The target is a YgjP-like metallopeptidase domain-containing protein from the Parcubacteria group.

Target sequence: MEKTITLEKKTVRYTLLTSRRAKHLRLSIARGGIFTVTTPLKIPQGVVEAFIVRKSAWVLRNLSEFGRLRRLRKVPSRGRRALLLRESTRALVHERLARFNAFYQCRWGRVSVRNQKRRWGSCSRKGNLNFNYRIALLPSHLADYIIVHELCHLRELNHSSRFWDLVAKTLPNHRDLKRELREFCV

Starting binder sequence: MKIIEATEEEFEDEKFIAPNLEKVTIDLEAEDENGQPVDKFSFIYRDHNGELVKVKLTKPVKR

The two are predicted to dock like this:
Amino acid sequence: MEKTITLEKKTVRYTLLTSRRAKHLRLSIARGGIFTVTTPLKIPQGVVEAFIVRKSAWVLRNLSEFGRLRRLRKVPSRGRRALLLRESTRALVHERLARFNAFYQCRWGRVSVRNQKRRWGSCSRKGNLNFNYRIALLPSHLADYIIVHELCHLRELNHSSRFWDLVAKTLPNHRDLKRELREFCV
Amino acid sequence: MKIIEATEEEFEDEKFIAPNLEKVTIDLEAEDENGQPVDKFSFIYRDHNGELVKVKLTKPVKR
């Protein structure tokens, strides 16, 4: 159930969950800025809201932090800053490809770092790898996921069960990584 | 998932929680071993290997 509350003059949305198993009121803020309040049975809404208000500072601080993590910074596609970002991404990609390829033993053609508008990476049928120049702005575990994903396409072009089994050999948590990556705009 | 019990002193500085934060939680007015009211905090983050780490912290409810 979606609800709103005013905390320190700011309107905050949250999902209210009622649980038979809950013994205490729980406040949770997750990646994506998802604020959930879980309440035991028989707690009046006014009491629930009073507890949330008591933790206003904690709620607002963590929503701000998760909001920052979700939003991509606007990055110029030209100029000195864009060049440095491309070079950082290029260095990261080459280092990680070498590291993961110790396991996969694949061969690739060209590696390009580009301003791709709709993808973090791609692999051509000729084995050329392409990476978004903004990858260096991601947490390293998400950068690793993108790199392994494209590396595995050198063996399996489709997103078949064989492809995902191959990814899982170094990144068994790839489903969680894929979900997390969706929270970052390309 | 690795679980770490922490002291209040260790976590007064949010800089300890890595920028790869996944989730934060408070269980409000739970009970400690003596039946006294406490807030139980937990934080989940990914370490440098991408593995999930949960840190648990208990604070007394202030009067």
């Amino acid at each position: 159930m979606e609800k709103t509350i005013t905390l320190e003059k700011k309107t905050v949305r949250y999902t209210l969950l009622t649980s038979r198993r809950a013994k205490h009121l729980r406040l949770s803020i997750a990646r994506g800025g998802i604020f959930t309040v879980t309440t035991p049975l028989k707690i009046p809404q006014g009491v629930v809201e009073a507890f949330i208000v008591r933790k206003s500072a904690w709620v607002l601080r963590n929503l701000s932090e998760f909001g920052r993590l979700r939003r991509l910074r606007k990055v110029p596609s030209r100029g000195r800053r864009a060049l440095l970002l491309r070079e950082s991404t290029r260095a990261l990609v080459h280092e990680r490809l070498a590291r993961f390829n110790a396991f996969y033993q694949c061969r690739w053609g060209r590696v390009s770092v580009r301003n791709q508008k709709r993808r973090w990476g791609s692999c051509s049928r000729k084995g050329n790898l392409n990476f978004n120049y903004r990858i260096a702005l991601l947490p390293s575990h998400l950068a690793d996921y993108i790199i392994v994903h494209e590396l595995c396409h050198l063996r399996e072009l489709n997103h078949s069960s064989r492809f995902w089994d191959l990814v899982a050999k170094t990144l068994p948590n790839h489903r969680d990584l894929k979900r997390e990556l969706r929270e970052f705009c390309v | 998932m690795k679980i770490i019990e922490a002291t209040e002193e260790e976590f007064e500085d949010e800089k300890f929680i890595a920028p790869n934060l996944e989730k934060v939680t408070i269980d409000l007015e739970a009970e400690d071993e003596n039946g006294q009211p406490v807030d139980k905090f937990s934080f989940i983050y990914r370490d440098h290997n991408g593995e999930l780490v949960k840190v648990k912290l208990t604070k007394p409810v202030k009067r």

The structures and binding effects described here all come from prediction rather than measurement.

Carrying phenylalanine in place of Ile26, the first candidate is predicted to attach less firmly than the starting binder, which serves as the reference. Both residues, in the binder's second strand, form a backbone hydrogen bond with target Leu27 and rest against target Lys55 and Trp58. With the ring, however, the binder shifts. Despite new contacts elsewhere, its Leu28 leaves target Lys55 and its Glu29 leaves target His24 and Phe51, suggesting that the extra bulk unsettles the adjoining loop.

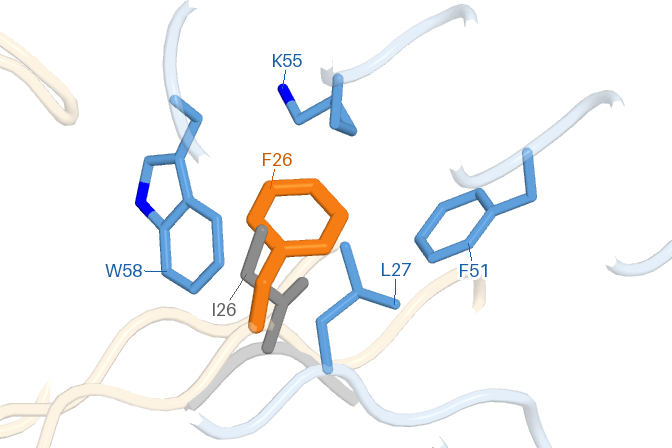
Phenylalanine (orange, the new side chain) in place of Ile26 (gray, the old), with target Leu27, Phe51, Lys55 and Trp58 (blue). Throughout, dashed lines are the polar contacts of just the one model drawn; the text counts only contacts that most of the models share.

Glycine in place of Val24 is a large predicted loss for binding. On the same strand, valine pairs its backbone with target Ile29 and nestles among that residue, Trp58, Asn62 and Phe66. The candidate has no reliable modelled position on the target. Glycine probably leaves this largely hydrophobic site empty and makes the strand more flexible.

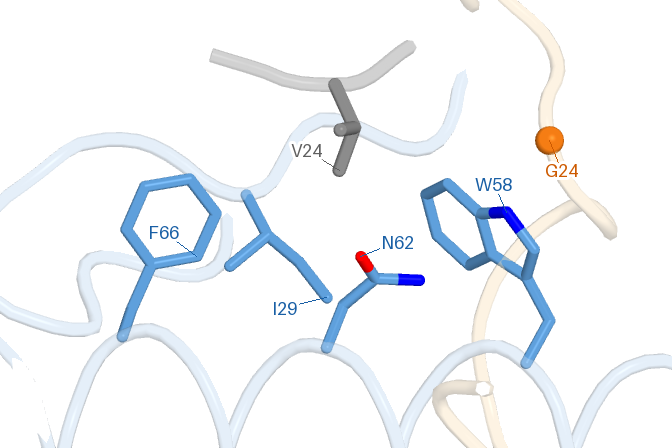
Glycine in place of Val24, with target Ile29, Trp58, Asn62 and Phe66.

With tyrosine in place of Val24, affinity is expected to fall sharply. No convincing complex emerges, so the ring's contacts are unknown, but it may be too large for the space valine fills. Together, the glycine and tyrosine results suggest a site that needs a compact hydrophobic side chain.

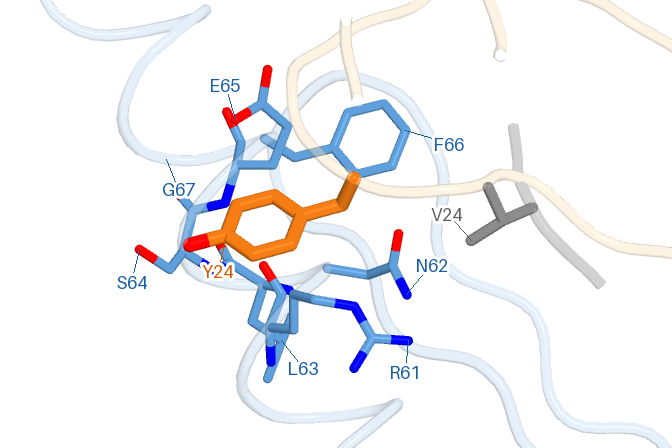
Tyrosine in place of Val24, with target Arg61, Asn62, Glu65 and Phe66.

Carrying methionine in place of Phe41, the binder should hold on about as firmly as the reference. Phenylalanine, in the fourth strand, lies against target Trp58, which methionine only grazes, while binder Ile17 gains contact with target Glu65. The aromatic pairing appears dispensable, but the mutation offers no advantage and is not kept.

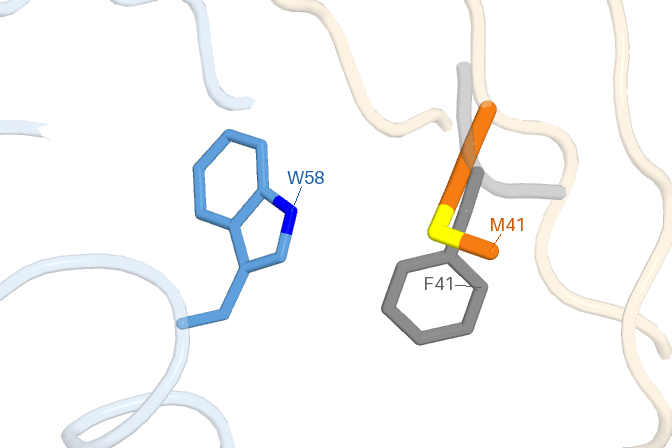
Methionine in place of Phe41, with target Trp58.

Phenylalanine in place of Lys23 is computed to be a major setback for binding. The lysine, in the second strand, leans on target Ala30, and the candidate cannot be placed with confidence. A rigid ring may fit poorly where a flexible chain lay, although that modest contact hardly explains so large an effect.

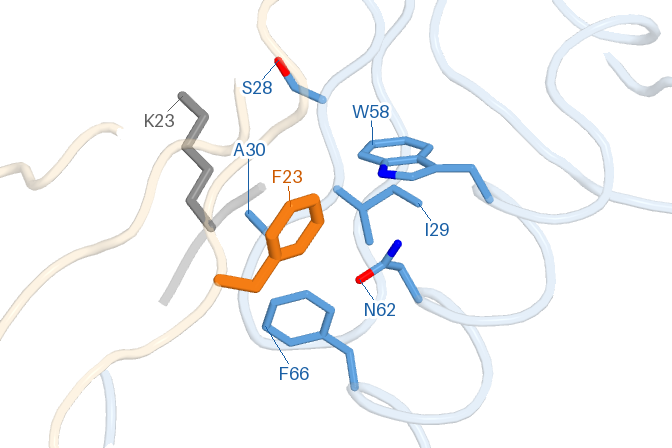
Phenylalanine in place of Lys23, with target Ser28, Ile29 and Ala30.

With serine in place of Thr25, predicted affinity drops steeply. Threonine sits mid-strand against target Arg26, whereas the serine candidate finds no dependable binding arrangement. Serine keeps the hydroxyl but lacks the methyl group, so the cost may lie in lost packing and in the loss of β-branching, which favors an extended backbone.

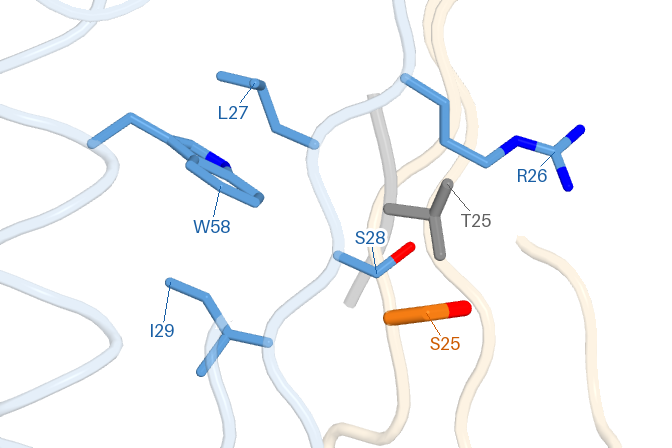
Serine in place of Thr25, with target Arg26, Leu27 and Ser28.

Carrying lysine in place of Glu31, the binder is expected to attach with roughly equal firmness. Either side chain, in the third strand, merely brushes target His24, which probably explains why reversing the charge matters so little. The binder moves and its Leu21 backbone gains a hydrogen bond to target Arg31, but the reference is unchanged.

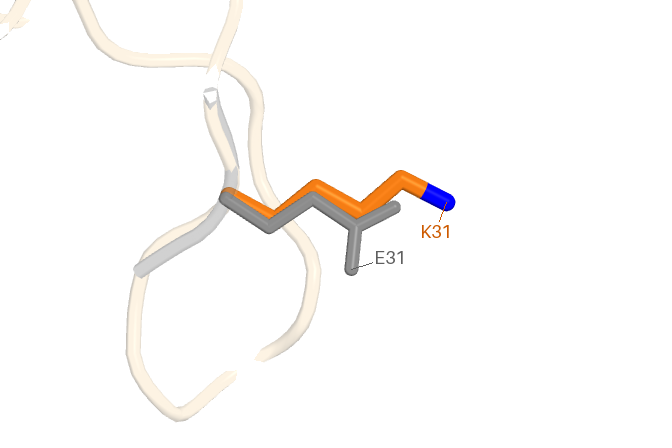
Lysine in place of Glu31 on the binder.

Tyrosine in place of Glu22 is a heavy loss for modelled binding. This second-strand glutamate holds target Arg31 through both a backbone hydrogen bond and a salt bridge. The candidate yields no trustworthy complex, plausibly because a neutral ring cannot supply the charge pairing that secures this end of the strand.

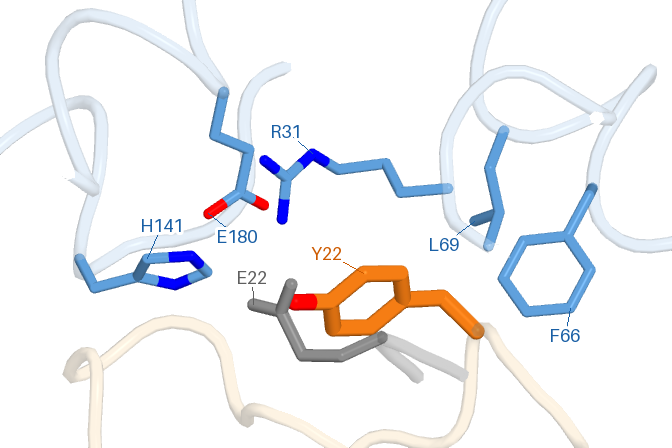
Tyrosine in place of Glu22, with target Arg31, Phe66 and Leu69.

With tryptophan in place of Asp27, affinity is likely to decrease greatly. Aspartate forms a salt bridge with target Arg26 toward the other end of the strand. With the bulky, uncharged indole, the binder's placement becomes uncertain, which suggests that this arginine too is best met by an acid.

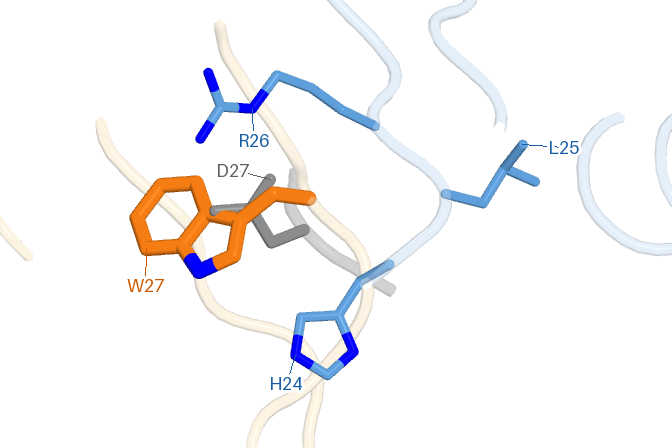
Tryptophan in place of Asp27, with target His24, Leu25 and Arg26.

Carrying aspartate in place of Glu14, the binder is predicted to grip about as well as before. The glutamate, in the first helix, has no lasting contact with the target. In the candidate the binder shifts, so that the Asp14 backbone hydrogen-bonds to target Arg61 and binder Lys15 rests against the same arginine. These additions bring no clear benefit, and glutamate stays.

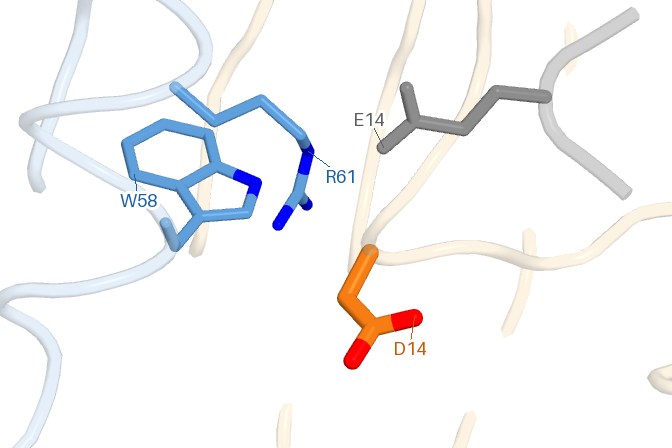
Aspartate in place of Glu14, with target Trp58 and Arg61.

Leucine in place of Asn20 is a predicted gain for binding. In the loop between the first helix and second strand, asparagine scarcely reaches target Pro139. Leucine settles against target Arg31, Pro139 and Phe184, and its backbone hydrogen-bonds to Arg31 and Leu137. The binder also repositions, its Glu9 forming a salt bridge with target Arg80 and its Asp13 with Arg80 and Arg81. Both nonpolar packing and the new charge pairs probably contribute. This candidate becomes the reference.

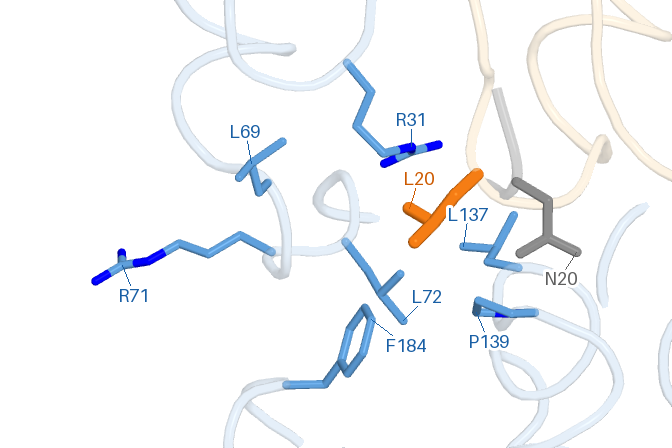
Leucine in place of Asn20, with target Arg31, Leu137, Pro139 and Phe184.

With leucine in place of Ile26, computed affinity falls far below that of the new reference. Isoleucine's backbone pairing with target Leu27 and its packing on Lys55 and Trp58 give way to an uncertain complex. Leucine is the same size but branches farther from the backbone. Since phenylalanine also fares worse here, the position seems to depend on isoleucine's β-branched shape as well as its hydrophobicity.

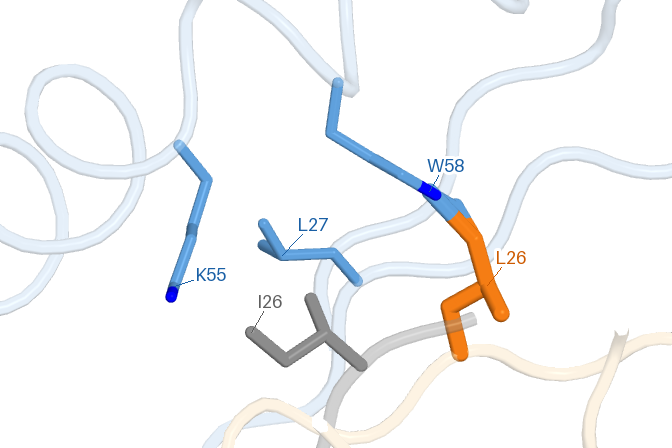
Leucine in place of Ile26, with target Leu27, Lys55 and Trp58.

Carrying tyrosine in place of Pro19, the binder is expected to attach much less firmly. This loop proline only skims target Ala136, Leu137 and Leu138, yet without it no credible docking is found. Such light contacts do not account for the result; proline's restricted backbone may instead shape the loop leading into the second strand.

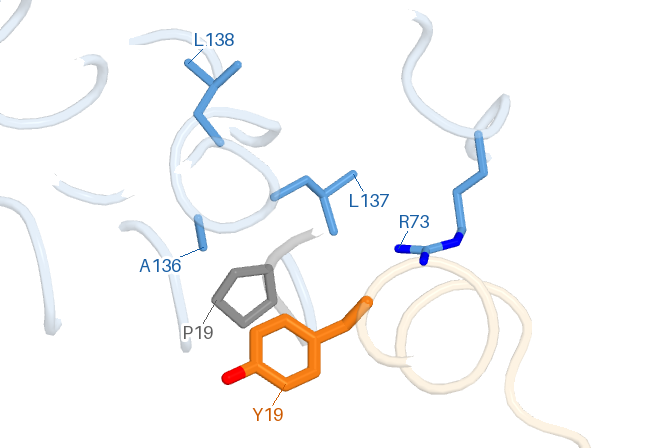
Tyrosine in place of Pro19, with target Arg73, Ala136, Leu137 and Leu138.

Tyrosine in place of Glu14 is an improvement in predicted binding. Where glutamate made no steady contact, the ring lies against Leu84 on a target helix. Binder Asp13 moves from Leu84 to target Arg81, and the backbones of binder Lys15 and Ala18 gain hydrogen bonds to target Arg70, although binder Leu20 gives up target Leu137 and Pro139. An aromatic ring probably covers the nonpolar leucine better than an acidic side chain can. This candidate, which retains Leu20, becomes the reference.

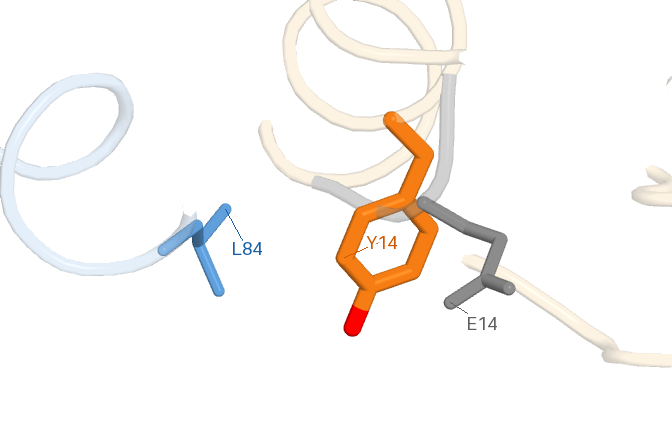
Tyrosine in place of Glu14, with target Leu84.

With leucine in place of Phe16, affinity will probably decrease substantially. Phenylalanine, in the first helix, packs against target Arg73, Val75 and Arg81, and its backbone hydrogen-bonds to Arg73. Leucine keeps only Val75 and Arg81. Binder Lys15 picks up a backbone bond to Arg73 but loses target Asn62, and binder Tyr14 leaves target Leu84. The broad ring, well suited to lying against arginines, appears to position the whole helix.

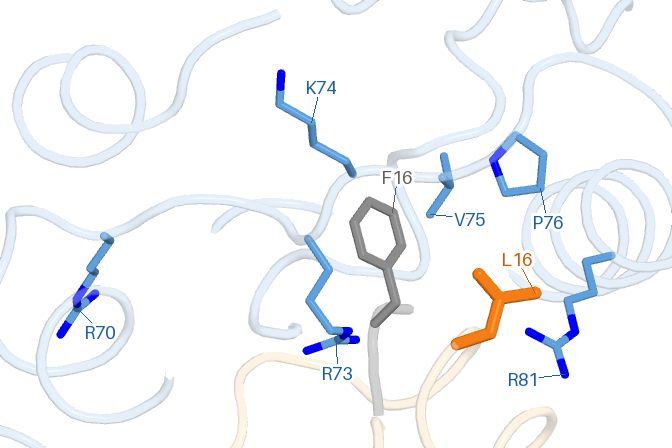
Leucine in place of Phe16, with target Arg73, Val75 and Arg81.

Carrying leucine in place of Pro19, the binder is predicted to hold the target far more weakly. Proline's glancing contacts with target residues Ala136 through Pro139 give way to a complex that cannot be modelled reliably. Aliphatic and aromatic replacements thus fare alike, consistent with a need for proline's rigidity.

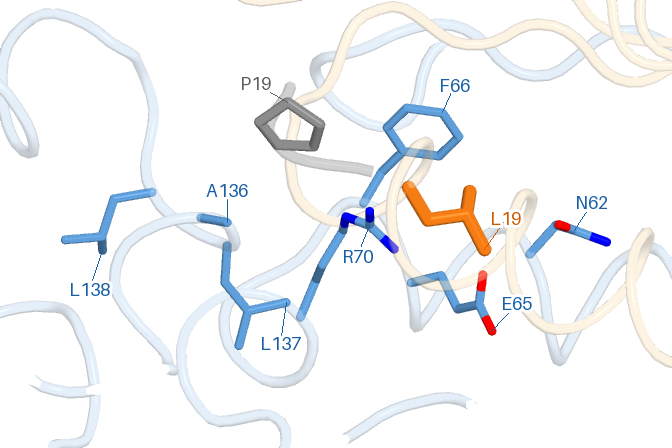
Leucine in place of Pro19, with target Phe66, Arg70, Ala136, Leu137 and Leu138.

The best design overall combines leucine in place of Asn20 with tyrosine in place of Glu14. It is predicted to bind far better than the starting binder, through a confidently modelled interface.

Final binder sequence: MKIIEATEEEFEDYKFIAPLLEKVTIDLEAEDENGQPVDKFSFIYRDHNGELVKVKLTKPVKR

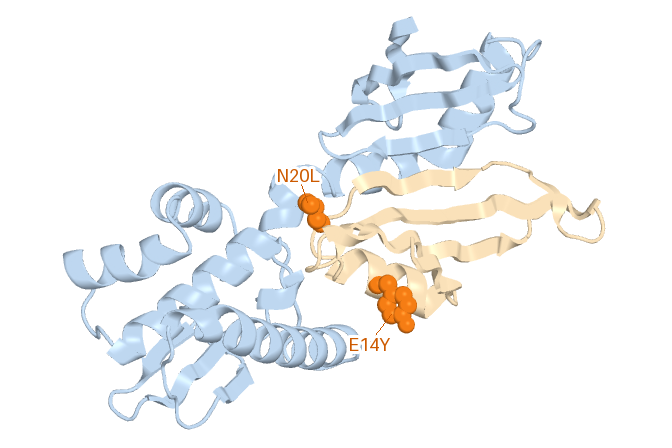
The final complex, with the target in pale blue, the binder in pale orange and the side chains that differ from the start as orange spheres.

For this target, the predictions favor a binder strand that pairs its backbone with target Leu27, Ile29 and Arg31. That strand does best with β-branched side chains: Val24 and Ile26 facing the surface around target Trp58, and Thr25 beside target Arg26. Acids at binder positions 22 and 27 meet target Arg31 and Arg26, and flexible Lys23 is preferred to a ring.

The binder's first helix and following loop supply the rest of the main interface. The favored side chains are aromatic at position 14 against target Leu84 and at 16 among target Arg73, Val75 and Arg81, proline at 19, and leucine at 20 against target Arg31. Binder Glu9 and Asp13 add salt bridges to the target's Arg80 and Arg81 patch, though neither was varied. Binder positions 31 and 41 tolerate the mutations tried. The predictions argue against putting aromatic rings into the pairing strand, removing its β-branching, shrinking Phe16 or replacing Pro19.